# Fitting a minibinder to an acyl carrier protein

The surface this binder covers is a patch of helix and loop on an acyl carrier protein from Plantactinospora, where valine, leucine and isoleucine side chains lie alongside glutamates and aspartates. The binder is 64 residues long and meets the patch with its second and third helices.

Target sequence: MGIRQVSSDDITRQILEFLSAATGGMALAEDQDYIAEGLVNSIQAVELVTRVEQRFGIEVEVEDLDIDNFRTAGRIAAFVRRKRAAVSPDARDG

Starting binder: NPKKTEEELLEDFSKVMKELKMSDESSALFYFTLSRYLKRNPDNEEEVAERFVKQVEKLAKKMQ

The predicted pose of the binder on its target:
């Protein structure tokens, strides 16, 4: 059984699926600010972030606590990529 | 030097975040993350609190 590698497009797509589930099935754009549009409440926002942590094997730290990291699917995807690079200690730049 | 309980620290940070008019979503993420850190680092509560204060101050400057 092969191990599937998660691509950057796949990360964004999965986050959009999480957002769709959190918003009752809405198809959101990658750059849509669903927080400013009031599409989730504070409980749903925490649940979304927790689901992202679990799916991608990352953890939000105190220094990451800036809502701008999480207000669009594209920003969440960039955050995931940044955190995953930090988890791989022998990774090279890029 | 009185050691605050987890509940007291959470209440103090909730008051600070309210005074800074942070959004409900931002406050919930801070609260959740702080609670998780305190549970994982029971001997380092002051260090954790200092890191949270620094992050809140950074965000407050950004909002100006």
């Amino acid at each position: 059984m092969g191990i599937r590698q998660v691509s950057s497009d796949d990360i964004t797509r999965q986050i959009l699926e999480f957002l769709s589930a959190a918003t009752g099935g809405m198809a959101l754009a990658e750059d849509q600010d669903y927080i400013a549009e009031g599409l989730v409440n504070s409980i749903q926002a925490v649940e979304l972030v927790t689901r992202v942590e679990q799916r991608f094997g990352i953890e939000v730290e105190v220094e990451d606590l800036d809502i701008d990291n999480f207000r669009t699917a594209g920003r969440i995807a960039a955050f995931v990529r940044r955190k995953r690079a930090a988890v791989s200690p022998d990774a090279r730049d890029g | 030097n009185p050691k605050k309980t987890e509940e007291e620290l959470l209440e103090d940070f909730s008051k600070v975040m309210k005074e800074l008019k942070m959004s409900d979503e931002s406050s919930a993420l801070f609260y959740f993350t702080l609670s998780r850190y305190l549970k994982r680092n029971p001997d380092n509560e002051e260090e954790v609190a200092e890191r949270f204060v620094k992050q809140v101050e950074k965000l407050a400057k950004k909002m100006q």

All structures and binding effects described here are predicted by computation, not measured in a laboratory. Each design adds a mutation to the working design, meaning the best binder so far, and is compared with it.

## 1. R36Q

Per the model, R36Q probably impairs recognition of the target. Arg36, on binder helix 2, forms salt bridges with the target's Glu53 and Glu59, rests against Glu59 and hydrogen-bonds to the backbone of Val60. Glutamine keeps none of these contacts, probably because it lacks the charge and reach that suit this acidic spot. The starting binder remains the working design.

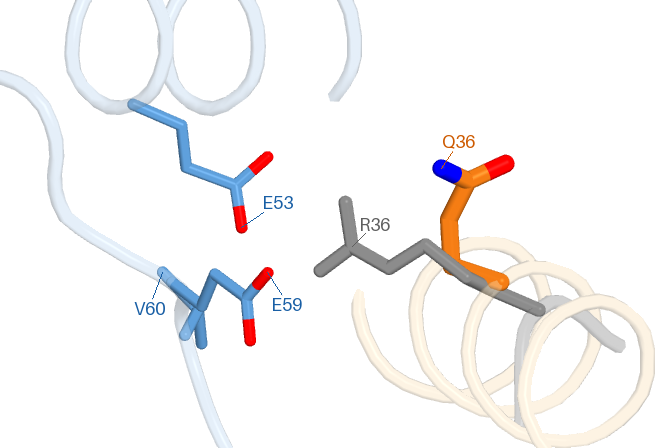
R36Q beside target Glu53, Glu59 and Val60, with the old side chain in gray, the new one in orange and target residues in blue. The close-ups each come from a single predicted structure, whose polar contacts are dashed; the text goes by what most predictions agree on, which may be fewer bonds.

## 2. K62M

As a result of K62M, predicted affinity decreases sharply. Lys62, on binder helix 3, pairs with the target's Asp66 and Asp68. Methionine is similarly long but uncharged, and the variant cannot be placed reliably on the target. Losing the salt bridges is a plausible cause, and Lys62 stays.

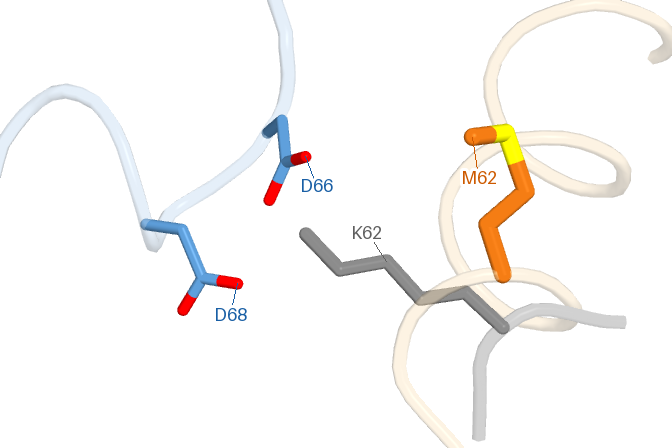
K62M laid onto the earlier design's pose, with target Asp66 and Asp68.

## 3. Y37A

Under Y37A, modelled binding is essentially unaffected. Tyr37, on binder helix 2, lies against the target's Glu61 and Val62, whereas alanine makes no lasting contact. Elsewhere, binder Thr33 picks up target Glu61, and binder Leu29 loses target Phe70. The ring seems dispensable here, but removing it brings no clear gain, so Tyr37 is retained.

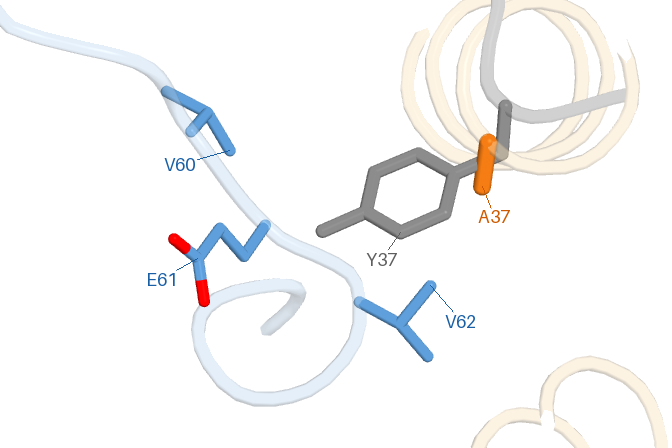
Y37A with target Val60, Glu61 and Val62.

## 4. T33N

In the T33N variant, predicted recognition of the target is far poorer. Thr33, on binder helix 2, touches the target's Leu65, and with asparagine no dependable bound arrangement emerges. A short, strongly polar amide may sit badly beside that leucine. The mutation is dropped.

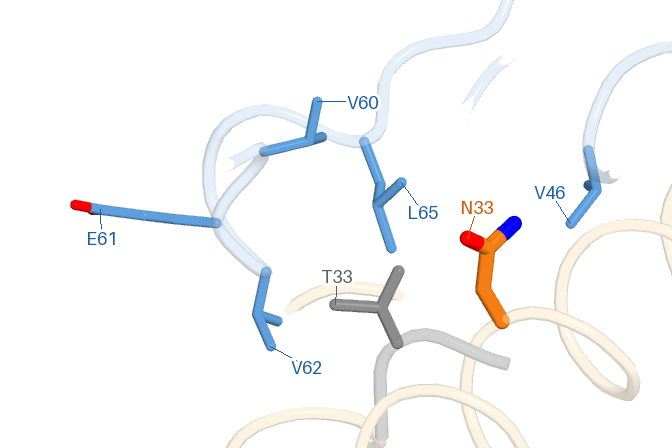
T33N with target Val46, Val60, Glu61, Val62 and Leu65.

## 5. R40F

Per the model, R40F probably impairs recognition severely. Arg40, on binder helix 2, forms a salt bridge with the target's Glu59. With phenylalanine, the binder's position becomes uncertain, perhaps because a bulky, oily ring makes a poor neighbor for a carboxylate. The working design keeps Arg40.

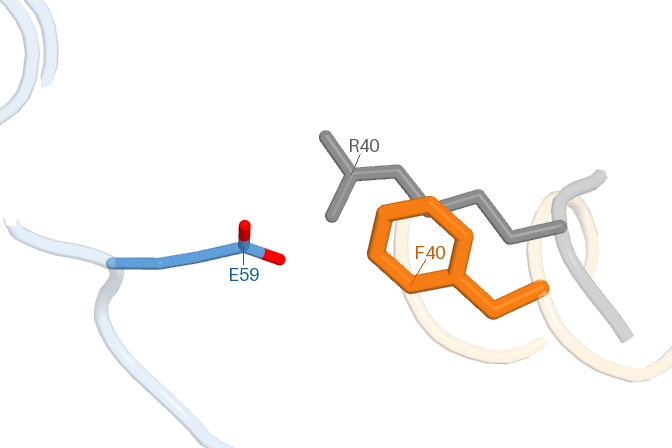
R40F overlaid on the earlier design's pose, next to target Glu59.

## 6. R40N

With R40N, predicted affinity holds. Asparagine gives up the salt bridge to target Glu59, and binder Arg36 stops packing against that same glutamate. The bridge from position 40 therefore looks optional, suggesting that phenylalanine's cost comes from its bulk or greasiness more than from the missing charge. With no clear gain, R40N is set aside.

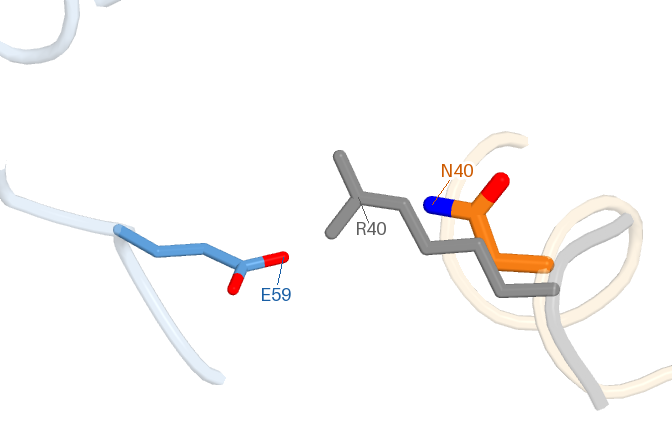
R40N next to target Glu59.

## 7. T33S

Under T33S, computed binding is about the same. Serine keeps threonine's contact with target Leu65, although binder Arg36 no longer rests against target Glu59. Both side chains are small and carry a hydroxyl, so threonine's extra methyl group appears to add little. The working design is unchanged.

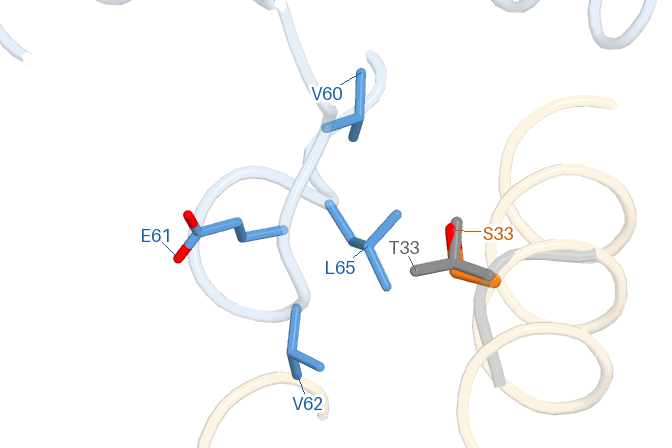
T33S with target Val60, Glu61, Val62 and Leu65.

## 8. Y37L

In the Y37L variant, recognition is predicted to be much poorer. Tyrosine's packing against target Glu61 and Val62 gives way to a complex too uncertain to interpret. Since alanine is tolerated here, losing the ring cannot be the whole explanation. Leucine's branched shape may fit awkwardly, but the contacts do not settle it. Tyr37 stays.

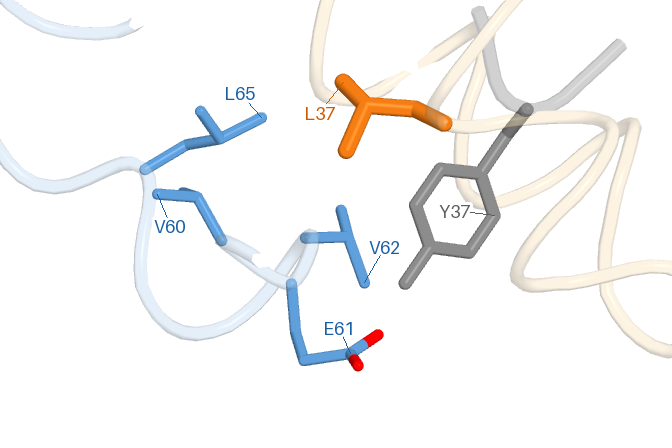
Y37L with target Val60, Glu61, Val62 and Leu65.

## 9. F32P

Per the model, F32P probably does great harm to recognition. Binder Phe32 leans on the target's Val46, and the proline variant finds no convincing way to dock. Proline removes the aromatic surface and, lacking a backbone NH, may also distort helix 2. This design cannot separate the two effects, and it is discarded.

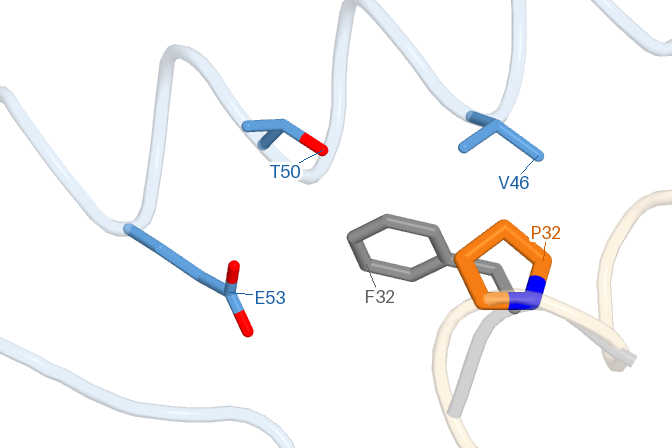
F32P laid onto the earlier design's pose, with target Val46, Thr50 and Glu53.

## 10. F52R

As a result of F52R, expected affinity falls steeply. Phe52, on binder helix 3, covers the target's Val62 and Leu65, while arginine leaves the binding mode unresolved. Although the target has many acidic residues, this spot is hydrophobic, and burying a charge against it is probably costly. Phe52 is retained.

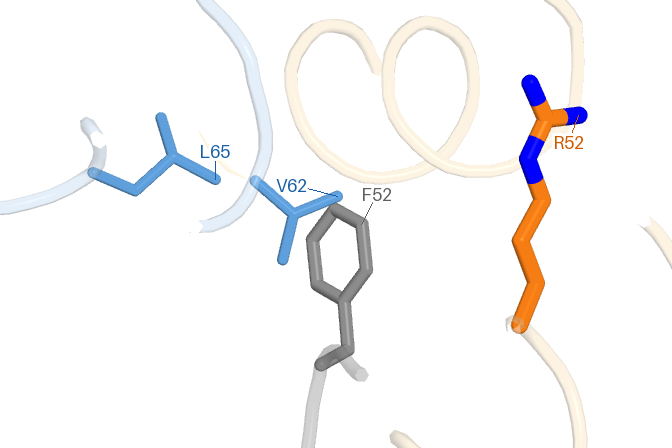
F52R overlaid on the earlier design's pose, with target Val62 and Leu65.

## 11. T33D

Under T33D, predicted binding is far worse. Where threonine touches target Leu65, aspartate yields no trustworthy complex. It shares asparagine's shape and adds a negative charge near an already acidic surface. Both results suggest that a short side chain ending in an amide or carboxylate sheds water here without finding a good partner. The mutation is not kept.

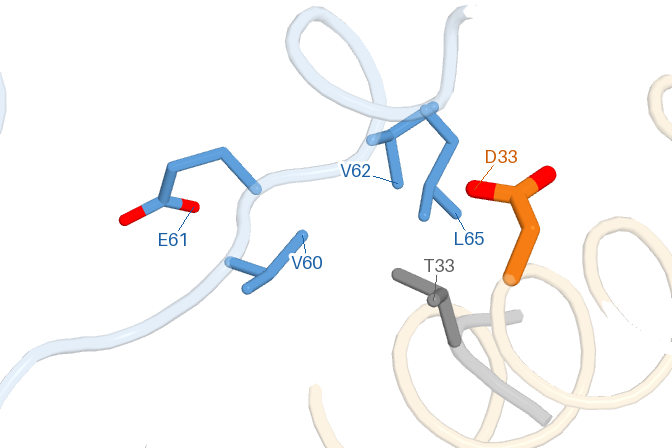
T33D with target Val60, Glu61, Val62 and Leu65.

## 12. T33Y

In the T33Y variant, predicted recognition of the target is far better. Tyrosine preserves the contact with target Leu65, extends to Val49, Glu53 and Val60, and hydrogen-bonds to Glu53.

Its neighbors adjust too. Binder Glu25 and Leu29 now reach target Ile67, and binder Phe32 reaches target Thr50. Meanwhile, binder Glu25 leaves target Ala45, and binder Arg36 loses both its packing against target Glu59 and its hydrogen bond to the target's Val60 backbone.

A likely reading is that threonine and serine are tolerated but leave room unused, while asparagine and aspartate hold strongly polar groups against hydrophobic surface. Tyrosine covers that surface with its ring and is long enough to deliver its hydroxyl to a carboxylate. This variant becomes the working design.

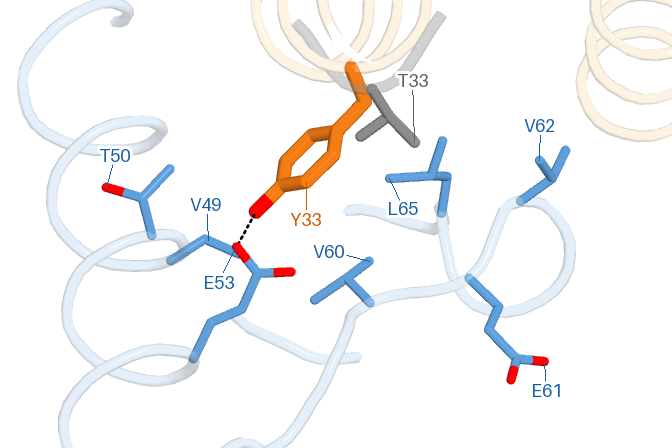
T33Y with target Val49, Thr50, Glu53, Val60, Glu61, Val62 and Leu65.

## 13. E25I

Per the model, E25I probably enhances recognition of the target. In the working design, Glu25 on helix 2 lies against the target's Ile35 and Ile67, while isoleucine sits against Ala45 and Ile67. The backbone of binder Asp24 gains a hydrogen bond to target Ser42, though binder Leu29 loses touch with target Leu65, Ile67 and Phe70.

Replacing a charge with a hydrocarbon plausibly suits these nonpolar neighbors, and it may also ease repulsion from the acidic target. E25I joins T33Y in the working design.

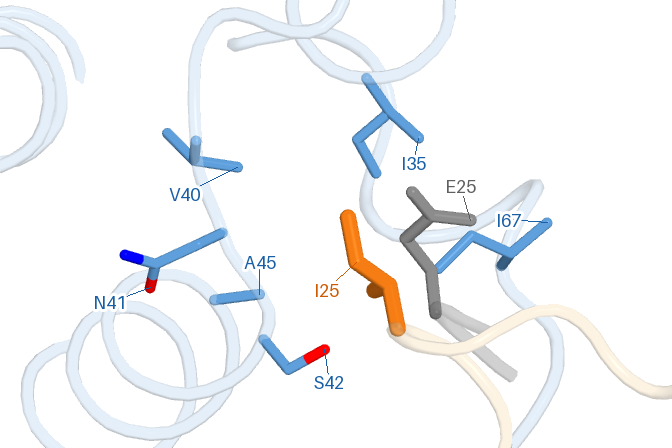
E25I with target Ile35, Val40, Asn41, Ser42, Ala45 and Ile67.

## 14. K18E

After K18E, computed affinity holds. Position 18 is on binder helix 1, where neither lysine nor glutamate makes a persistent contact with the target. The charge reversal is probably too far from the interface to matter, and it is not carried forward.

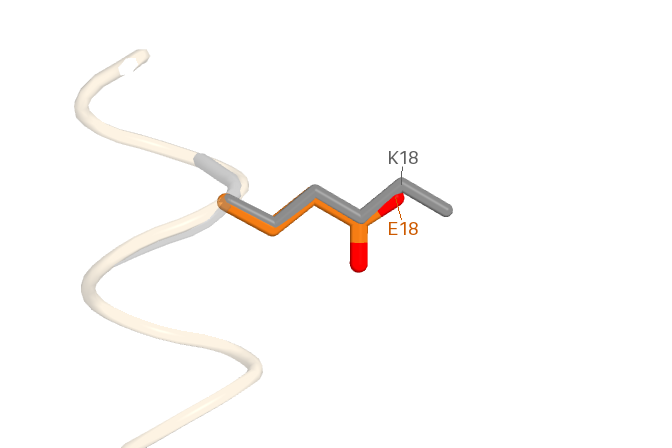
K18E, with no target residue close enough to be drawn.

## 15. E47A

Under E47A, predicted binding is largely unaffected. Glu47 is on binder helix 3 but does not engage the target, and neither does alanine. Removing a negative charge outside the contact surface seems to offer little, so Glu47 stays.

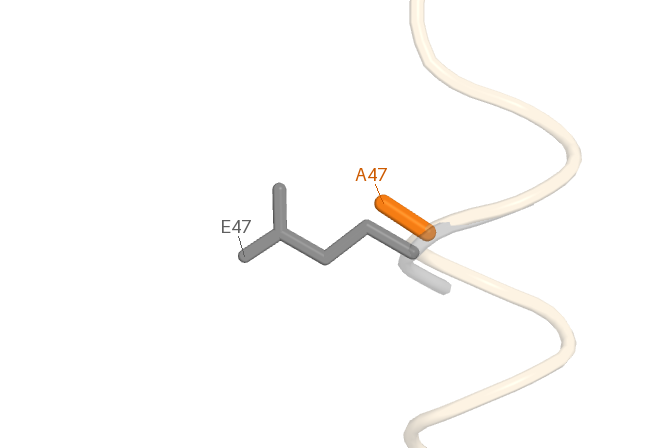
E47A, with no target residue near enough to appear.

## 16. Q55M

In the Q55M variant, modelled recognition is intact. Gln55, on binder helix 3, rests against the target's Val62 and Glu63 and hydrogen-bonds to the backbone of Leu65. Methionine keeps the packing but loses the bond. Elsewhere, target Ser42 gains a contact with binder Ile25 and loses its hydrogen bond to binder Asp24. Shape may matter more than polarity at position 55, but without a clear gain the mutation is left out.

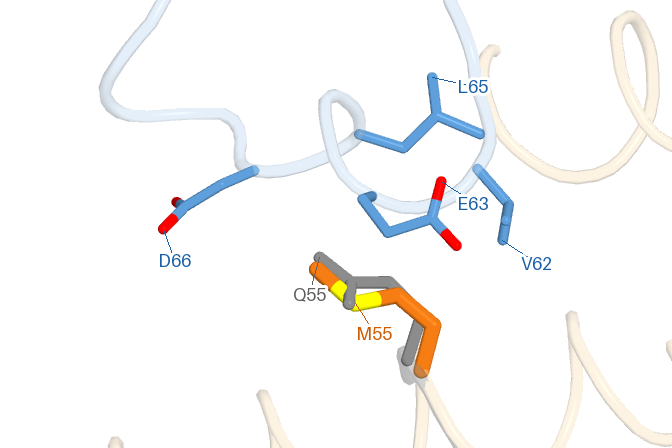
Q55M with target Val62, Glu63, Leu65 and Asp66.

## What this target wants from a binder

The best design overall is T33Y+E25I, which is predicted to bind far better than the starting binder and has a confidently modelled interface.

Final binder: NPKKTEEELLEDFSKVMKELKMSDISSALFYFYLSRYLKRNPDNEEEVAERFVKQVEKLAKKMQ

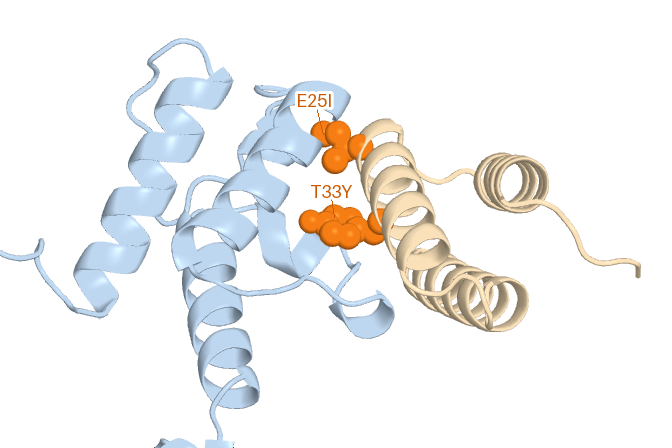
The whole T33Y+E25I complex, with the target in pale blue, the binder in pale orange and the mutated side chains as orange spheres.

The predictions favor covering the target's hydrophobic surface with nonpolar and aromatic side chains. The largest gain comes from tyrosine at binder position 33, which spans target Val49, Val60 and Leu65 while bonding to Glu53. They also favor isoleucine at binder position 25, facing target Ala45 and Ile67, and keeping binder Phe32 and Phe52, though each phenylalanine is compared only with a drastic replacement.

For the target's acidic residues, the predictions favor well-placed positive charges: binder Arg36 against target Glu53, and binder Lys62 against target Asp66 and Asp68. Other binder positions have some freedom, with 37 accepting alanine, 40 asparagine and 55 methionine.

On the binder, the predictions argue against asparagine or aspartate at 33, proline at 32, arginine at 52, and losing the charge at 36 or 62. They also disfavor leucine at 37 and phenylalanine at 40, a reminder that a position whose contacts are dispensable can still be sensitive to what replaces them.